Editing a nanobody against a Skp1-related protein

The starting design was a nanobody modelled against a largely helical face of a Skp1-related protein from Caenorhabditis elegans. The structures, and every gain, loss or tie described here, come from computation rather than measurement. Residues are numbered sequentially along each chain, not by an antibody scheme.

Target sequence: MSAPVSDAPAAQIFYKIISNDGVVTKMSEKAVQQSKTLSNLIENLGYTIENIETRDPIPVTNVNGKTMEKVAEWCEKHNADAIPEDNMNVLKTLTIPEWDQKFLKIEDEALFDLILASNFLDIKGLMYYGCKTVSNMAKGKTTAELREIFGINTDEQDAAEGGAVEVA

Starting nanobody: DVQLVESGGGLVQPGGSLRLSCAASGDDFIIFWAGWYRQAPGKQRELVATIFPIGNIFYADSVKGRFTISRDNAKNTVYLQMNSLRPEDTAVYYCNAFVFLDDGVGSIYWGQGTLVTVSS

The predicted pose of the binder on its target:
Amino acid sequence: MSAPVSDAPAAQIFYKIISNDGVVTKMSEKAVQQSKTLSNLIENLGYTIENIETRDPIPVTNVNGKTMEKVAEWCEKHNADAIPEDNMNVLKTLTIPEWDQKFLKIEDEALFDLILASNFLDIKGLMYYGCKTVSNMAKGKTTAELREIFGINTDEQDAAEGGAVEVA
Amino acid sequence: DVQLVESGGGLVQPGGSLRLSCAASGDDFIIFWAGWYRQAPGKQRELVATIFPIGNIFYADSVKGRFTISRDNAKNTVYLQMNSLRPEDTAVYYCNAFVFLDDGVGSIYWGQGTLVTVSS
Repeated sequence: MSAPVSDAPAAQIFYKIISNDGVVTKMSEKAVQQSKTLSNLIENLGYTIENIETRDPIPVTNVNGKTMEKVAEWCEKHNADAIPEDNMNVLKTLTIPEWDQKFLKIEDEALFDLILASNFLDIKGLMYYGCKTVSNMAKGKTTAELREIFGINTDEQDAAEGGAVEVA
Repeated sequence: DVQLVESGGGLVQPGGSLRLSCAASGDDFIIFWAGWYRQAPGKQRELVATIFPIGNIFYADSVKGRFTISRDNAKNTVYLQMNSLRPEDTAVYYCNAFVFLDDGVGSIYWGQGTLVTVSS
């Protein structure tokens, strides 16, 4: 009979991802598993360990290279994490680990791009940590302050401020 | 808390247009990001479009150029203008949003969905 094979450690597979600006980012097989979108693309495109080095990069047409590199870094760090369940209340009890707090301490525009990318790529862990980071920025502030901070001004609010001047 | 209610679904012929609305209601809140998802019978739910405060919008490749997401912050309403509709756009369309309540408490809400049917 044949022995159980000592082929246990398949070499770490790296997939090439090409973003909408042509930047190529590498992600390990375990990192890709954090993204349901990427996992499905890889399966549907027929990537295998035998052909991966000769295959074209996997296109991600809605994410730029700077953001994709951040996505890849997060997914590599968290490549052994369980995928969180969908839960409307998850943000209420979520605690962001110290590494992730430092990782997400970036410019607001980059943070919003990262949250958007995590949503498209279905990377629930990153999306929840990103949304929680925004929640922590918002903590203790009024809705009027948040509108100003996030640039969410309204015609109704603008009209009340300008129109109310006629009253006073 | 906040309640999201979709409207504007219905039956339309191929090539037609529909405008979906997602009205958010509640006391003293803001919408940070909002989006539209759709689910056709027997298929997985898919992201259609997402809108952030100023500047950040995503469209799925399948709808780019035909659908437009927008928001009216004064009315706390998010819209999906759907043009050049095709039979494959037939689905239940769901709104979701990341919302901040008083004192900055953030939560994600989903609507109940509105059916869009595209057939002759």

All three binding loops took part. In CDR1, Asp28 hydrogen-bonded to target Thr143, while Ile30 and Phe32 lay against the target's Leu146 and Phe150, respectively. CDR2 covered target Phe112, Ile115 and Leu116, and CDR3 stretched from target Leu91 to Lys141. Each variant was made from the best design so far, the incumbent, and compared with it.

The first variant combined G106D and I108F in CDR3, and predicted binding was improved. Asp106, like the glycine before it, only grazed target Leu91 and Ser135. Position 108 exchanged its contact with target Leu91 for one with Met88, whose flexible sulfur-containing side chain is a good partner for an aromatic ring. That may explain the gain, although neither edit was tested alone. Both were carried forward.

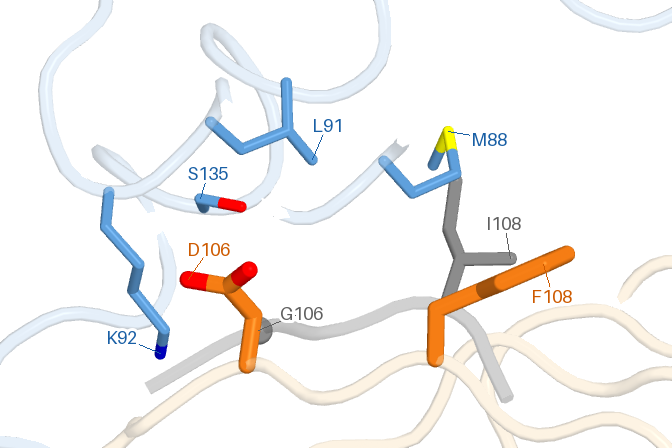
G106D and I108F near target Met88, Leu91 and Ser135, with old side chains gray, new ones orange and target residues blue. These views use one predicted model apiece and draw its polar contacts as dashes; the description keeps to bonds found in a majority of the models.

I30T in CDR1, together with V105I in CDR3, came out behind in the prediction. Ile30 had rested against target Thr143, Leu146 and Arg147, whereas the smaller, more polar threonine hardly reached the surface. Ile105 found target Lys92, but the nanobody shifted and its Asp28 lost hold of target Thr143. Both edits were dropped.

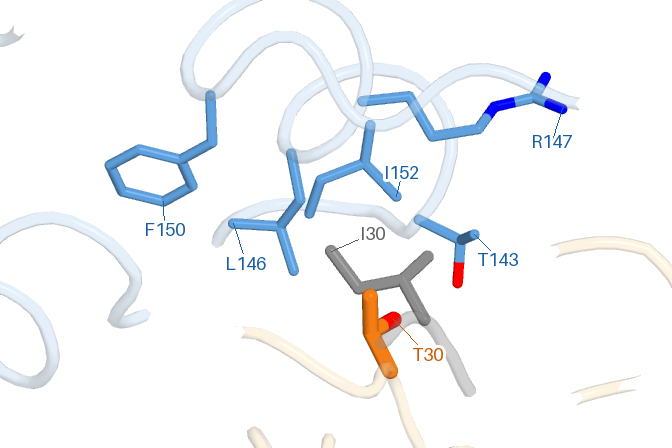
I30T beside target Thr143, Leu146 and Arg147.

Pairing D28P in CDR1 with F58E in CDR2 was predicted to be severely damaging. Proline could not supply the hydrogen bond that Asp28 had made to target Thr143. Glu58 still touched target Asn62 and Phe120, but put a charge where two aromatic rings had met. Either change could have been costly, and the incumbent stayed.

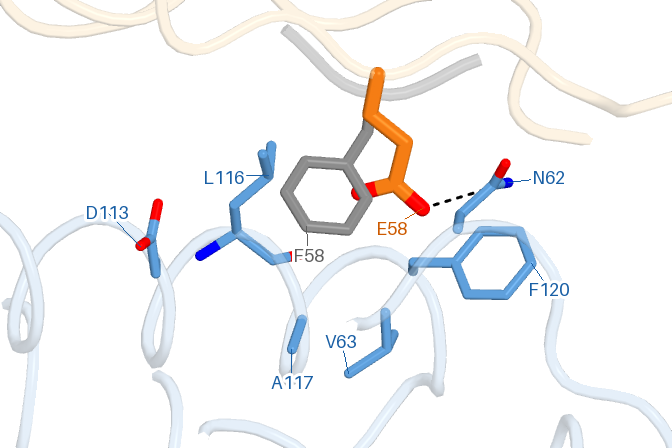
F58E among target Asn62, Leu116 and Phe120.

With I54R and N56G, both in CDR2, the design came out ahead in the prediction. Arg54 preserved the isoleucine's contact with target Phe112 and added hydrogen bonds to the backbone of target Ile149 and Phe150. These lie at the end of a helix, where exposed carbonyls can welcome a positive side chain. Gly56 gave up the asparagine's hydrogen bond to target Asp113 and most of its contact with Leu116, so arginine seems the likelier contributor. The pair became part of the incumbent.

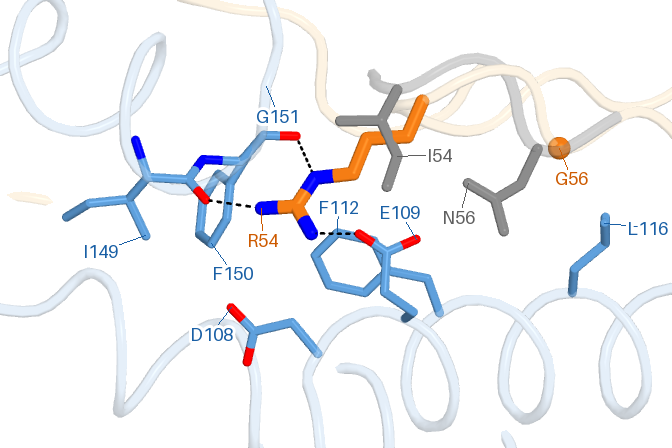
I54R and N56G near target Phe112, Leu116, Ile149 and Phe150.

Predicted binding was reduced by the CDR3 edits D102F and F108D. Position 102 only brushed target Lys141, Thr142 and Thr143 with either side chain. The nanobody's Phe108, however, had by now settled against target Met88, Leu91 and Cys131, and aspartate retained only Met88. A short, charged residue probably suited that nonpolar patch poorly. Neither edit was kept.

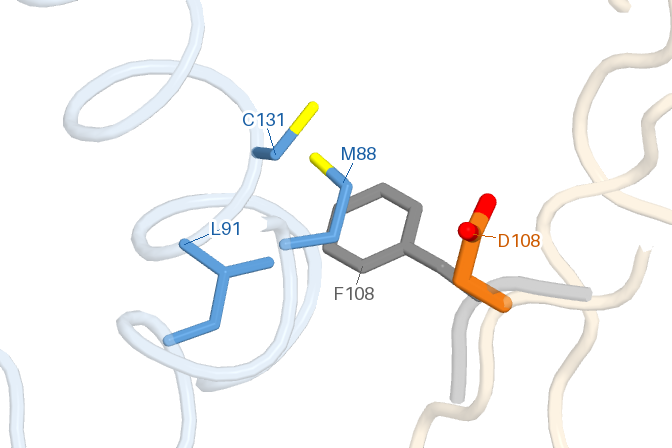
F108D with target Met88, Leu91 and Cys131.

The variant carrying F32R in CDR1 and I57V in CDR2 fell far behind in the prediction. Phe32 had sat among target Phe112, Val134 and Phe150. Arginine left this hydrophobic cluster for target Ile152, and the binding pose moved. Since Ile57 had scarcely touched the target anyway, losing the ring was the more plausible cause. The variant was discarded.

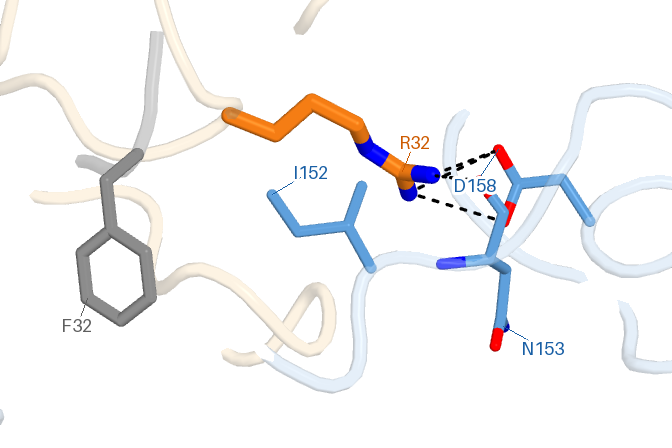
F32R near target Ile152, Asn153 and Asp158, with the old binder laid onto the new pose.

Next came R54I and Y59F in CDR2, and predicted binding was sharply reduced. Ile54 still met target Phe112, but its hydrocarbon side chain could not replace the arginine's bonds to the backbone of Ile149 and Phe150. Position 59 remained at the fringe, near target Asn62. The result supported a role for Arg54 without isolating it, and the incumbent was retained.

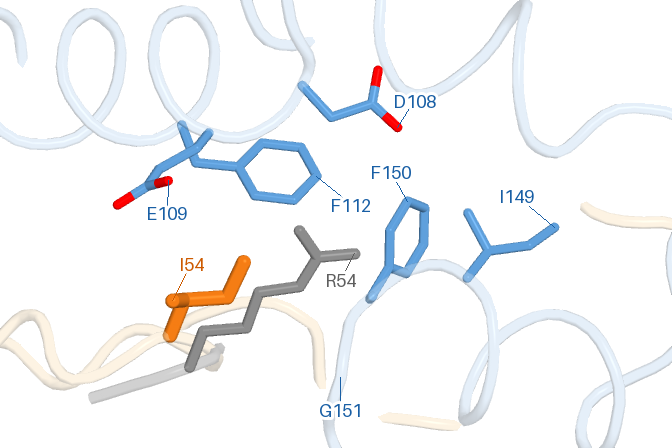
R54I beside target Phe112, Ile149 and Phe150.

P53A, made alone in CDR2, was predicted to be highly damaging. Proline had touched target Phe112 and Ile152, and alanine reached only the latter. Its neighbours suffered too: Phe52 lost target Ile115, and Arg54 lost its bond to the backbone of target Ile149. The proline ring probably both filled space and held the loop in shape. Pro53 stayed.

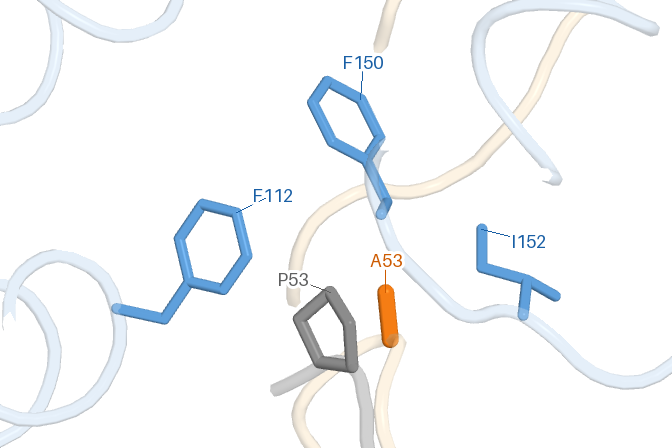
P53A with target Phe112, Phe150 and Ile152.

Combining F29Y in CDR1 with F58N in CDR2 left the design well behind in the prediction, by a large margin. Position 29 was peripheral before and after. Asn58 made no lasting contact where phenylalanine had met target Asn62 and Phe120, and the nanobody slid into a different pose. Both polar replacements of Phe58 had now accompanied large losses, suggesting that the ring mattered. These edits were also set aside.

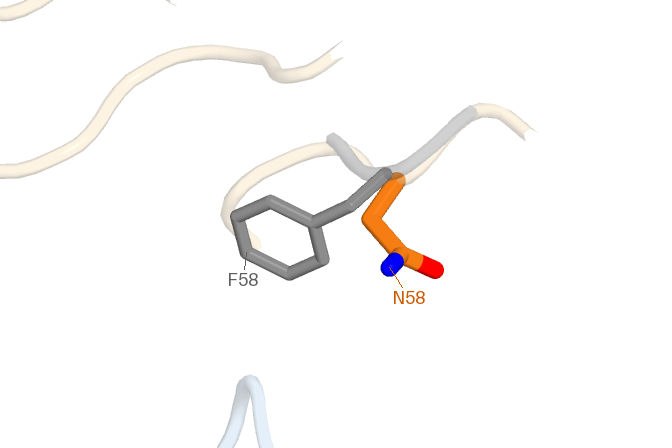
F58N, with the old binder laid onto the new pose and no target residue close enough to draw.

The adjacent CDR1 edits I30Y and I31F were predicted to be damaging. Tyr30 kept the isoleucine's partners and extended to target Phe150 and Ile152, while Phe31 lost even the glancing contact that Ile31 had with Ile152. Despite the tyrosine's wider reach, the nanobody's Asp28 came away from target Thr143, perhaps because the bulkier loop sat differently. The incumbent was unchanged.

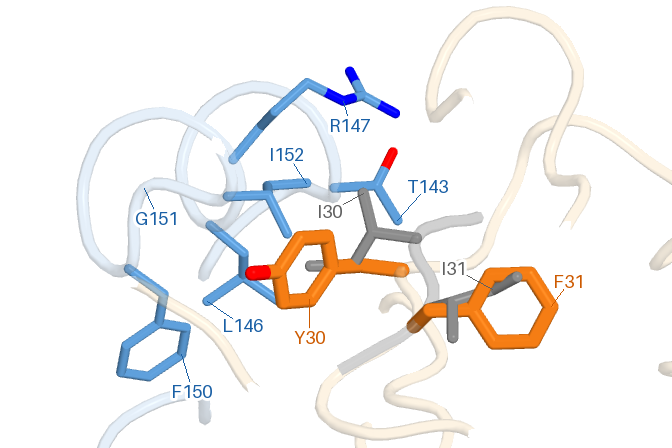
I30Y and I31F near target Thr143, Leu146, Phe150 and Ile152.

Predicted binding dropped steeply with D28L and F32L, also in CDR1. Leu28 lost the aspartate's hydrogen bond to target Thr143 and found no steady partner. Leu32 held target Phe150 but no longer reached Phe112 or Val134, and the pose shifted. Hydrophobicity alone may not be enough at position 32, though the two losses could not be separated. Neither leucine was adopted.

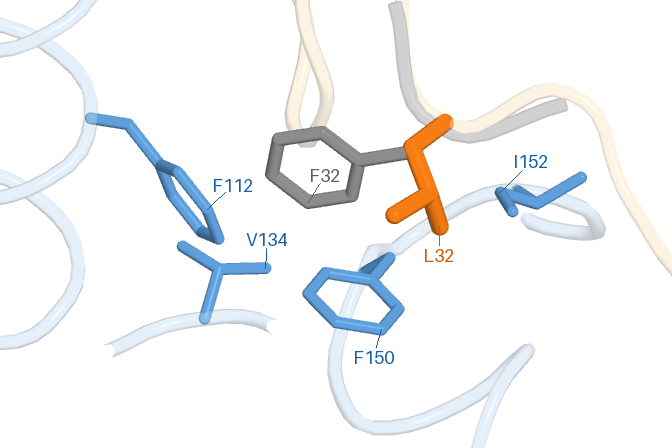
F32L among target Phe112, Val134 and Phe150.

I30D in CDR1, accompanied by Y59F in CDR2, came out behind in the prediction. Asp30 hydrogen-bonded to target Thr143 and stayed against Leu146, but lost Arg147, while Phe59 remained marginal. As in the other variants at position 30, the nanobody's Asp28 let go of target Thr143, so the new bond apparently just replaced an old one. Ile30 and Tyr59 were retained.

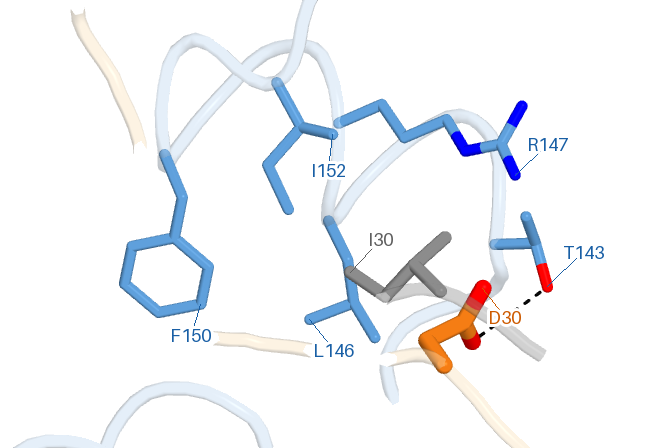
I30D beside target Thr143, Leu146 and Arg147.

The single CDR3 edit F100I was predicted to be advantageous. Phenylalanine had touched target Val134, Ser135, Ala138, Leu146 and Phe150, and isoleucine kept only Ala138 and Phe150. Backbone hydrogen bonds to target Gly140 and Lys141 also went. In return, the nanobody's Trp33, Phe98 and Asp106 gained contacts with target Cys131, Val134 and Ser135, respectively. A slimmer side chain may have let these neighbours settle onto the helix. Ile100 was carried forward.

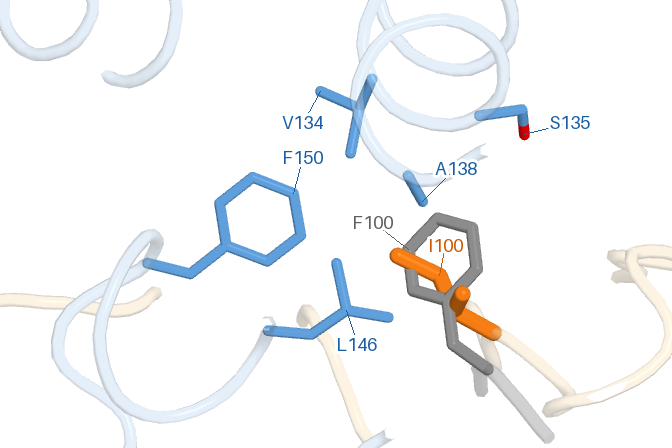
F100I with target Val134, Ala138, Leu146 and Phe150.

At the same position, I100M was predicted to be tolerated, with no clear gain or loss. Methionine kept target Phe150 and traded Ala138 for Val134, which the nanobody's Phe98 relinquished. The site seemed to accept either nonaromatic, hydrophobic side chain, and the incumbent kept its isoleucine.

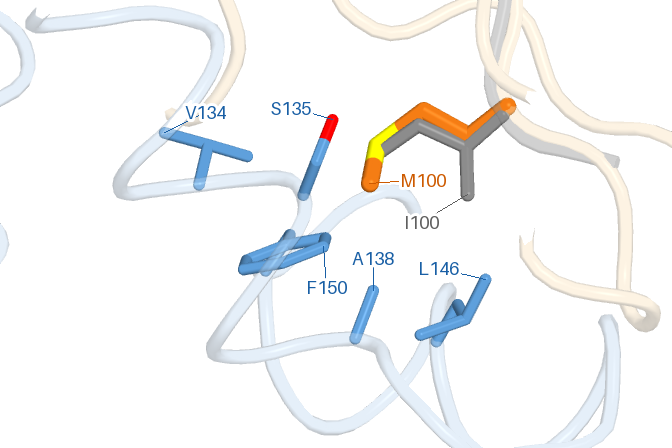
I100M near target Val134, Ala138 and Phe150.

Predicted binding was essentially unchanged by F52L in CDR2. Leucine maintained the phenylalanine's contacts with target Ile115 and Leu116 and also reached Phe112. Nonpolar bulk, rather than a ring, appeared sufficient here. With no clear advantage, the edit was not taken up.

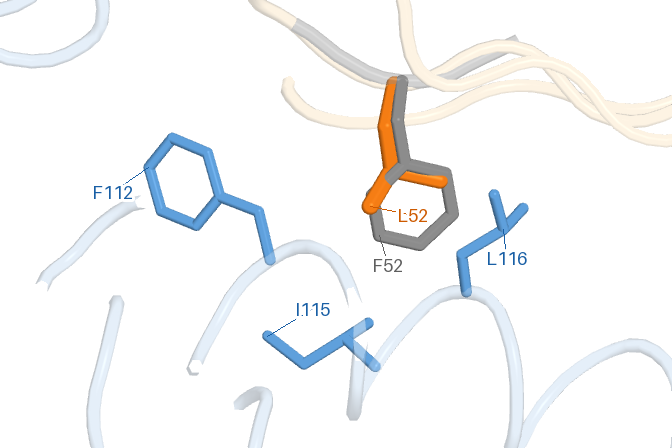
F52L against target Phe112, Ile115 and Leu116.

The best design overall was therefore the F100I variant, which also carried I54R, N56G, G106D and I108F. It came out far ahead of the start in the prediction, with a confidently modelled interface. In that model, the nanobody's Arg54 also formed a salt bridge with target Asp108, and its Asp106 hydrogen-bonded to target Ser135.

Final nanobody: DVQLVESGGGLVQPGGSLRLSCAASGDDFIIFWAGWYRQAPGKQRELVATIFPRGGIFYADSVKGRFTISRDNAKNTVYLQMNSLRPEDTAVYYCNAFVILDDGVDSFYWGQGTLVTVSS

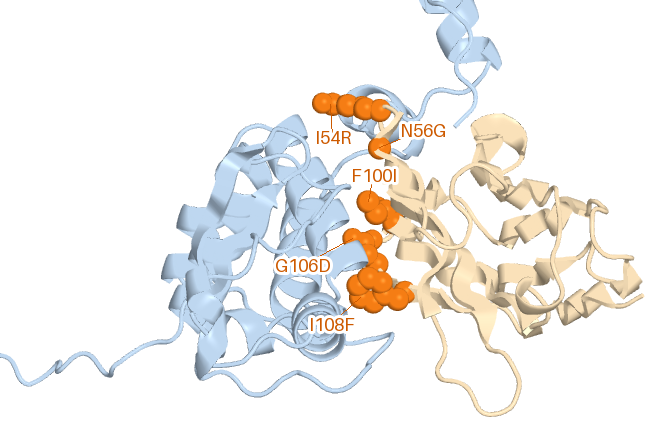
The final complex, with the target pale blue, the binder pale orange and side chains that differ from the start shown as orange spheres.

For this target, the predictions favor hydrophobic coverage of the helices, with polar anchors at the edges. On the nanobody, that means Phe32 against the target's Phe112, Val134 and Phe150 cluster, Phe58 against target Phe120, and Phe108 over target Met88, Leu91 and Cys131. Position 30 appears to suit isoleucine, and position 52 accepts phenylalanine or leucine. The favored anchors are the nanobody's Asp28 at target Thr143 and its Arg54 at the helix end around target Phe150. Most of these preferences were inferred from paired edits; the clearest single-edit evidence favors proline at 53, and isoleucine or methionine over phenylalanine at 100. The predictions argue against putting charged or small polar residues in place of the interface aromatics, disturbing the anchors, or assuming that a larger side chain with more contacts will fit better.